# Substitutions in a minibinder against IscA

The target is the Fe-S cluster assembly iron-binding protein IscA from Desulfovibrionales.

Target sequence: MLKITNEAKEVLDQHFEGKDKEPIRIYIASACSGSRLALGLDAAKEGDETITLEGYDFVLDKDLLDQAKPMEINLTPMGIEVSSSLVFEAPSDGGSCCGSCGSCG

Starting binder: SALREILRALERFRRENPDADFEDLFRFFERLRRRLRGRASRRERRIIEELYRALRANLEIYRAMRRRGDRYARDFFEFFFIGLLVYLKKQAQ

All structures here are predicted, and every binding outcome is inferred from them rather than measured.

## E50→S/Y87→H

Binder E50, in helix 3, rests on target P77, while binder Y87, in helix 4, covers target L75, T76 and P77. How do serine and histidine here change predicted binding?

Result: They erode it. S50 only grazes target P77, and H87 keeps that proline alone. The smaller side chains probably leave this patch less buried. The starting design remains the running best.

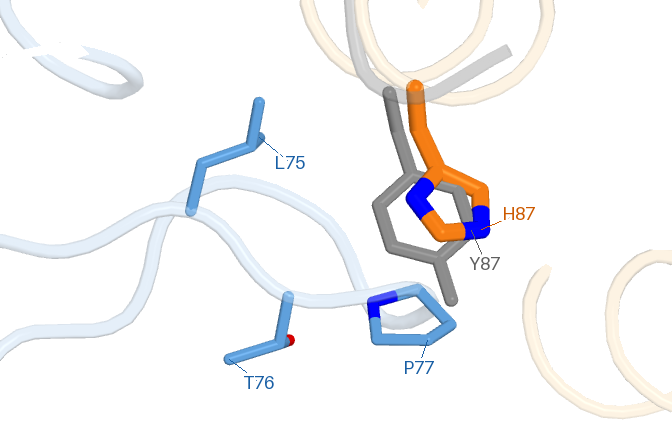
Y87→H beside target L75, T76 and P77, with the old side chain gray, the new one orange and target residues blue. Here and below, any dashes link polar atoms that lie close in one sampled model; the discussion ignores those that don't recur across predictions.

## Y72→S/Y87→V

Binder Y72, in helix 4, hydrogen-bonds to target R25 and D42 and lies against target Y27. Binder Y87 covers target L75 to P77. Would replacing both tyrosines leave binding unaffected?

Result: No, predicted binding drops sharply. S72 loses those bonds, V87 misses target T76, and the nearby salt bridge from binder R71 to target D42 disappears. Serine is probably too short to replace a ring that both packs and bonds, though either substitution may contribute.

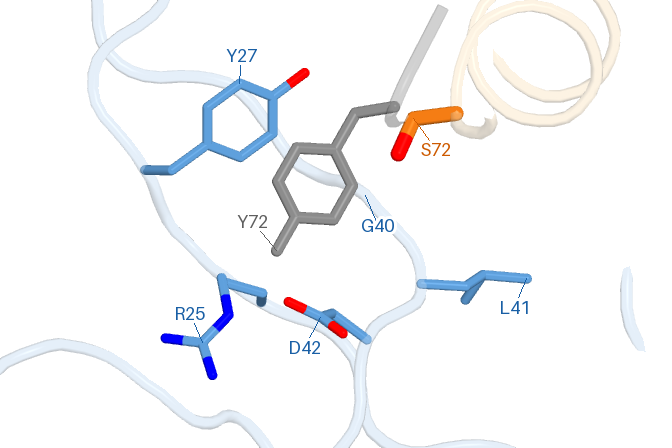
Y72→S beside target R25, Y27 and D42.

## N58→V/Y72→V/D75→L/F80→L

Binder N58 hydrogen-bonds to target R36 and the M78 backbone, binder Y72 to target R25 and D42, and binder D75 to the target's L41 backbone. Binder F80 touches target M78. What is the expected effect of making them all aliphatic?

Result: Binding is expected to diminish greatly. The complex cannot be modelled reliably, so new contacts are unknown. Lost polar pairing is a plausible cause, since valine and leucine side chains cannot hydrogen-bond.

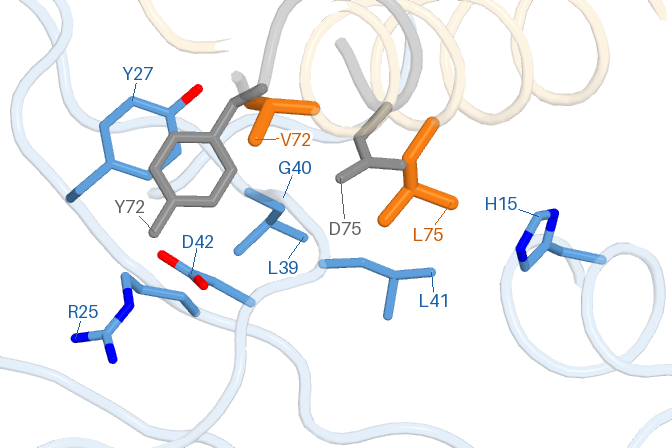
Y72→V/D75→L near target R25, Y27, L41 and D42.

## E50→Y/N58→F/F80→V/G83→F

Binder E50 touches target P77, binder N58 and F80 meet target M78, and binder G83, in helix 4, skims target V11 and L75. Is this mostly bulkier variant predicted to strengthen or weaken binding?

Result: It is predicted to weaken it severely, and no trustworthy pose emerges. Phenylalanine may not fit where glycine sits, and F58 cannot make asparagine's hydrogen bonds, but neither cause is isolated.

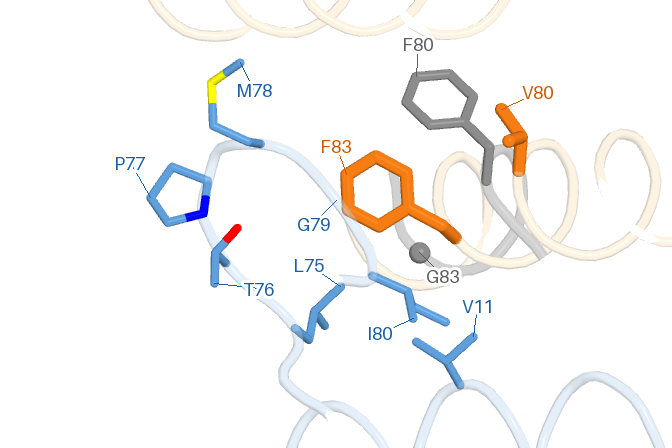
G83→F/F80→V near target V11, L75, M78 and I80.

## R71→D/E78→M/F79→K/V86→L

Binder R71, in a loop, pairs with target D42. In the binder's helix 4, E78 brushes target H15, F79 nestles among target L12, H15 and L39 to L41, and V86 meets target E10, V11 and L75. How does binding shift, if at all?

Result: Predicted binding shifts far downward, with no dependable placement of the binder. Burying lysine among leucines is probably costly, and D71 may repel target D42.

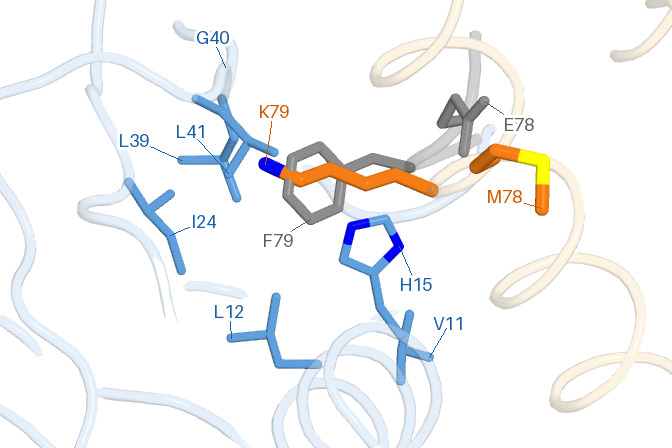
F79→K/E78→M near target L12, H15, L39 and L41.

## G83→S/K89→R

In the binder's helix 4, G83 only skims target V11 and L75, and K89 hardly reaches target Q14. How do serine and arginine change predicted binding?

Result: They boost it, and this variant becomes the running best. S83 sits against target V11 and G79 and hydrogen-bonds to the target's I80 backbone, while R89 bonds to target Q14. A small hydroxyl side chain seems to fill a gap and satisfy a backbone group, although the credit may be shared.

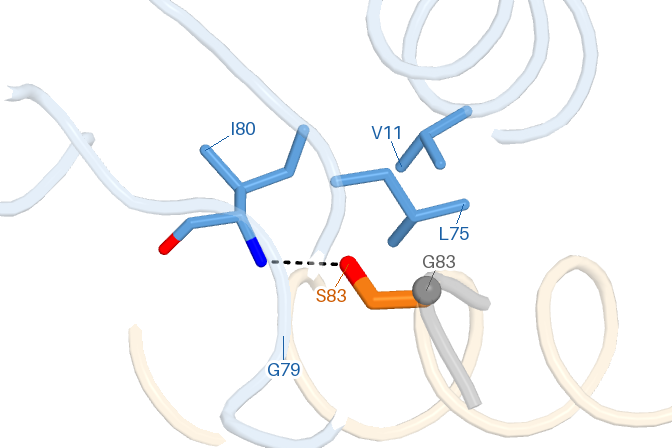
G83→S beside target V11, L75, G79 and I80.

## Y72→V/F76→V

Binder Y72 bonds to target R25 and D42 and leans on target Y27. One turn along, binder F76 touches target A38. Would valines leave binding unaffected?

Result: No, modelled binding falls steeply. V72 only grazes target L41, V76 scarcely reaches target Y27 and L39, and binder N58 loses its bond to target R36. Valine probably cannot span the distance the rings cover, and it also suits helices less well.

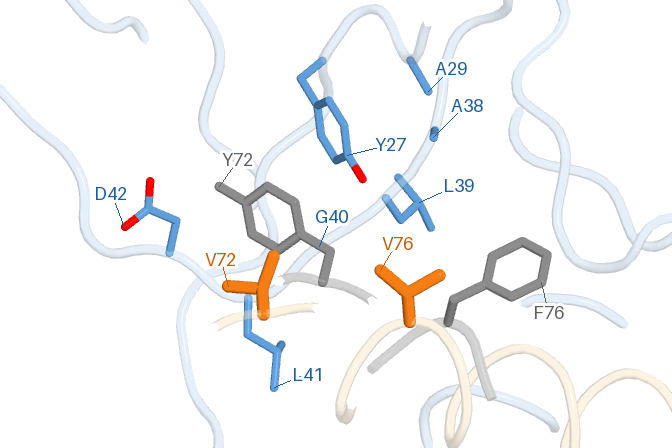
Y72→V/F76→V near target Y27, A38, L39 and D42.

## F28→A/I61→M/R71→K/I82→T

On the binder, F28 in helix 2 has no lasting target contact, I61 in helix 3 touches target A31, R71 pairs with target D42 near the like-charged target K45, and I82 meets target V11 and Q14. What effect is expected?

Result: The variant is expected to enhance binding and becomes the running best. M61 spreads over target A29, S30, A31 and R36. K71 keeps the salt bridge without crowding target K45, T82 adds target H15, and A28 remains out of contact. Methionine's flexible reach and reduced repulsion may both help, but no substitution is tested alone.

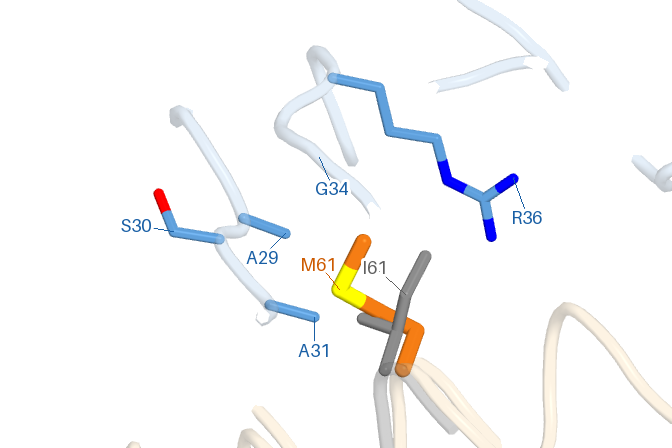
I61→M beside target A29, S30, A31 and R36.

## N58→F/A64→M

In the binder's helix 3, N58 bonds to target R36 and the M78 backbone, and A64 touches target A31. Are larger nonpolar residues predicted to strengthen or weaken binding?

Result: They are predicted to weaken it greatly. F58 touches target M78 without the hydrogen bonds, M64 reaches target C32 and C97, and binder M61 slips off target A29 and S30. The added bulk may displace the helix while sacrificing a polar anchor.

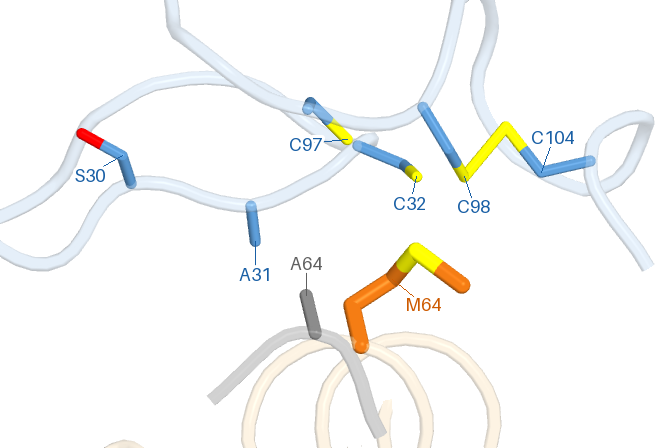
A64→M near target A31, C32 and C97.

## E78→L/L85→I

In the binder's helix 4, E78 brushes target H15 and L85 brushes target Q14. Does binding shift with leucine and isoleucine?

Result: Predicted binding does not shift appreciably, and the running best stands. The new side chains make the same glancing contacts, suggesting that these positions lie at the rim.

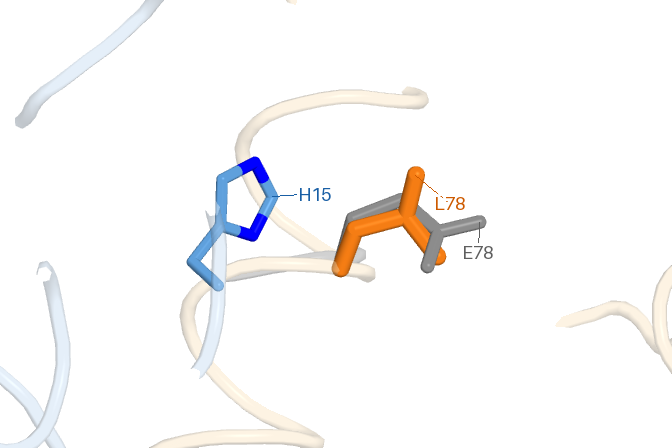
E78→L beside target H15.

## E50→K/L51→A/E60→Y/R68→T

Along the binder's helix 3, E50 and L51 rest on target P77, E60 grazes target S33, and R68 bonds to the target's S30 backbone. How does this variant change predicted binding?

Result: It erodes it. K50 only skims target P77, and the other new residues make no stable contact. Binder D70 and T82 gain hydrogen bonds, but binder N58 loses its bond to target R36. Uncovering the proline may be part of the cost.

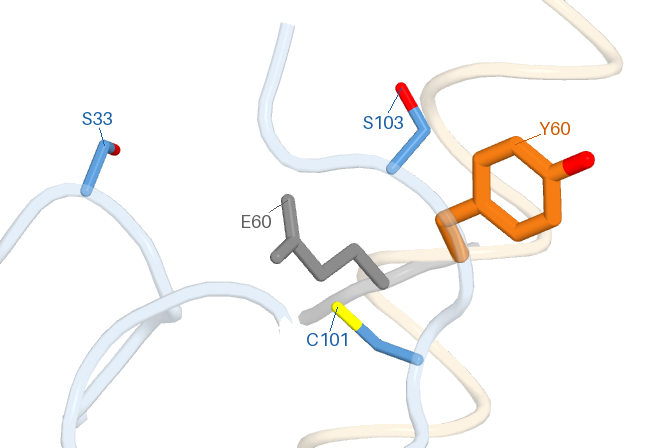
E60→Y near target S33, C101 and S103.

## K90→R/Q93→N

Binder K90, late in helix 4, touches target E7 and forms a salt bridge with target E10. The binder's terminal Q93 has no regular partner. Would these conservative substitutions leave binding unaffected?

Result: Yes, predicted binding is essentially unaffected, and neither is kept. R90 bridges both glutamates, while N93 stays free. Extra salt bridges probably add little where water competes for the charges.

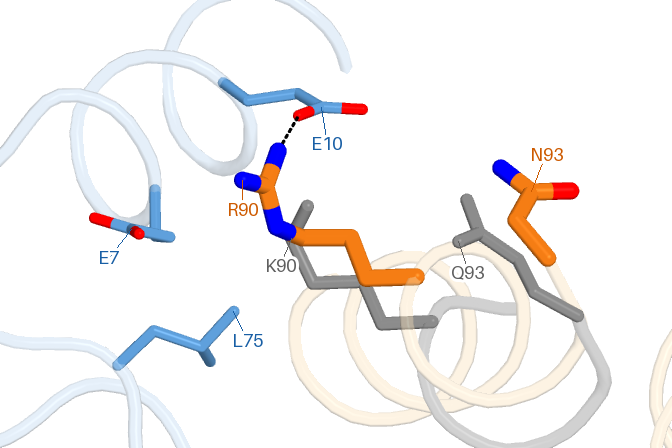
K90→R/Q93→N near target E7, E10 and L75.

## L51→M/K71→R/F79→A/Y87→F

Binder L51 and Y87 meet target P77, binder K71 pairs with target D42, and binder F79 sits among target L12, H15 and L39 to L41. What is this variant's expected effect?

Result: It is expected to diminish binding substantially. A79 retains only target H15, F87 retains only target P77, and M51 and R71 lose steady contact. Emptying the leucine-lined pocket is a likely cause, though the other losses could matter too.

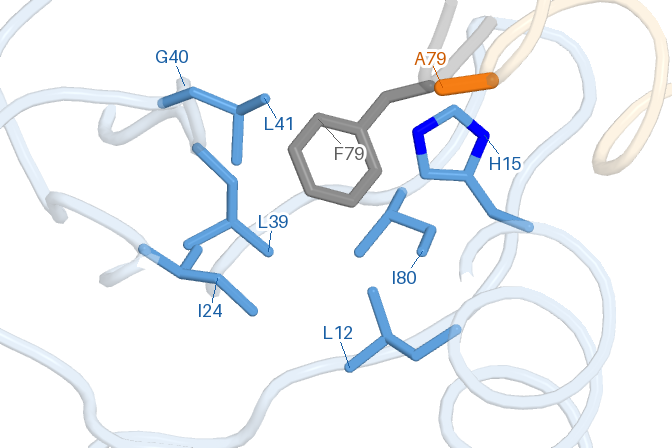
F79→A among target L12, H15, L39 and L41.

## E60→R/L85→I

Binder E60 lightly touches target S33, as binder L85 does target Q14. Is a charge reversal plus isoleucine predicted to strengthen or weaken binding?

Result: Neither; predicted binding stays about the same, and the running best is unchanged. R60 grazes target G95 and C104, and I85 still skims target Q14. Both seem too peripheral to matter much.

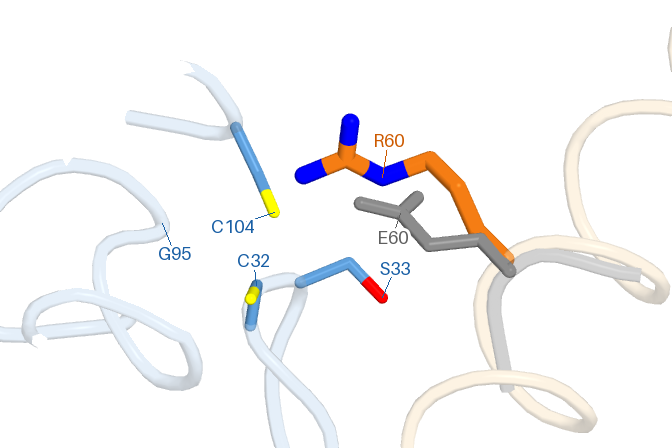
E60→R near target S33, G95 and C104.

## E60→R/F76→Y

Binder E60 grazes target S33, and in the running best binder F76 lies against target R36. How does binding shift with arginine and tyrosine?

Result: Computed binding shows no real shift, so neither is carried forward. R60 stays marginal, while Y76 hydrogen-bonds to target R36 and touches target A38. The retained ring probably preserves packing, and the new bond may only repay the cost of taking its partners out of water.

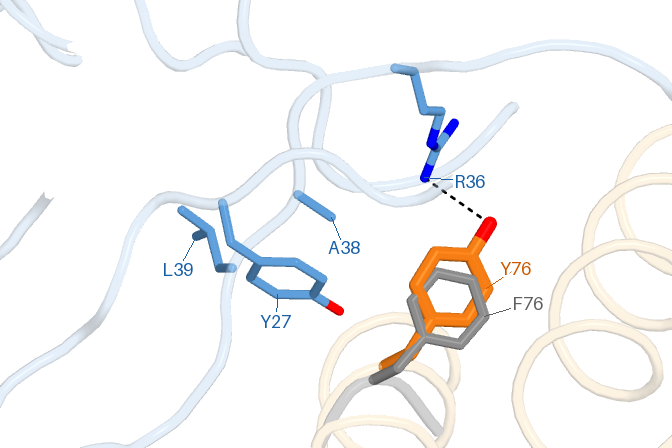
F76→Y beside target Y27, R36, A38 and L39.

## A57→F/R68→L/F80→M/R89→N

Binder A57 and F80 touch target M78, with F80 also on target G79. Binder R68 bonds to the target's S30 backbone, and binder R89 to target Q14. How does this variant change predicted binding?

Result: It leaves it about as is and is not adopted. F57 keeps target M78, L68 grazes target S30 and A31, and M80 and N89 lose contact. The lost interactions may be dispensable, or offset by the larger F57 and by binder D70 meeting target Y27. The contacts do not settle which.

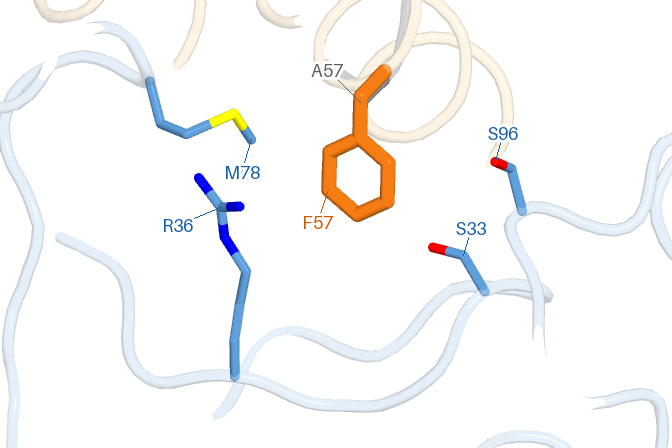
A57→F near target S33, R36 and M78.

## E50→K/R68→I/F80→S/S83→M

On the binder, E50 touches target P77, F80 covers target M78 and G79, and R68 and S83 bond to the backbones of target S30 and I80, respectively. Would these substitutions leave binding unaffected?

Result: No, predicted binding drops a long way. K50, I68 and S80 all disengage. M83 contacts target V11, L75, G79 and I80 but lacks serine's hydrogen bond. Its extra packing apparently cannot make up for the combined losses.

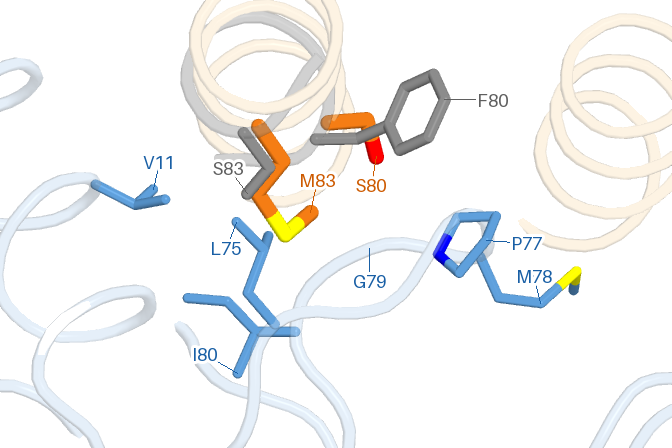
S83→M/F80→S near target V11, L75, M78 and I80.

## What IscA wants from a binder

The best predicted design overall carries F28→A/I61→M/R71→K/I82→T/G83→S/K89→R and has a confidently modelled interface.

Final sequence: SALREILRALERFRRENPDADFEDLFRAFERLRRRLRGRASRRERRIIEELYRALRANLEMYRAMRRRGDKYARDFFEFFFTSLLVYLRKQAQ

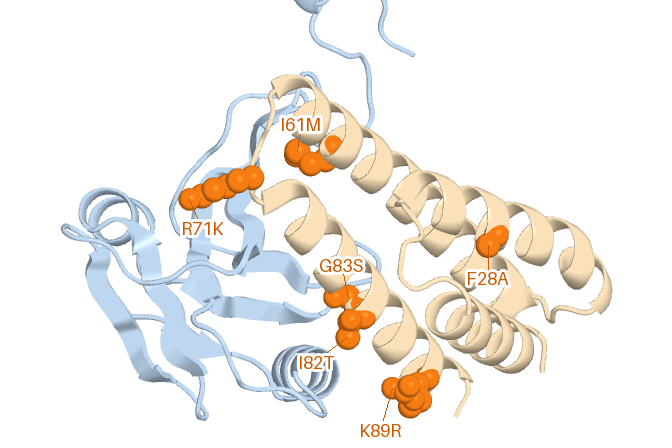
The final complex, with the target pale blue, the binder pale orange and side chains that differ from the start as orange spheres.

Because every variant combines substitutions, preferences at single positions are inferences. In binder helix 4, the predictions favor aromatic anchors: F79 among the target's leucines, Y72 bonding to target R25 and D42, Y87 over target L75 to P77, and phenylalanine or tyrosine at binder position 76. They also favor a small hydrogen-bonding residue, S83, facing the target's I80 backbone.

In binder helix 3, they favor polar N58 between target R36 and M78, flexible M61 along target A29 to A31, and E50 and L51 covering target P77. Positive charges at binder positions 71 and 90 complement target D42 and the target's E7 and E10, respectively.

The predictions disfavor shrinking the aromatic anchors, placing a charge at binder position 79, and adding nonpolar bulk at 58, 83 and perhaps 64. Binder positions 60, 78 and 85 appear tolerant, and extra polar contacts from 76 or 90 bring no clear predicted gain.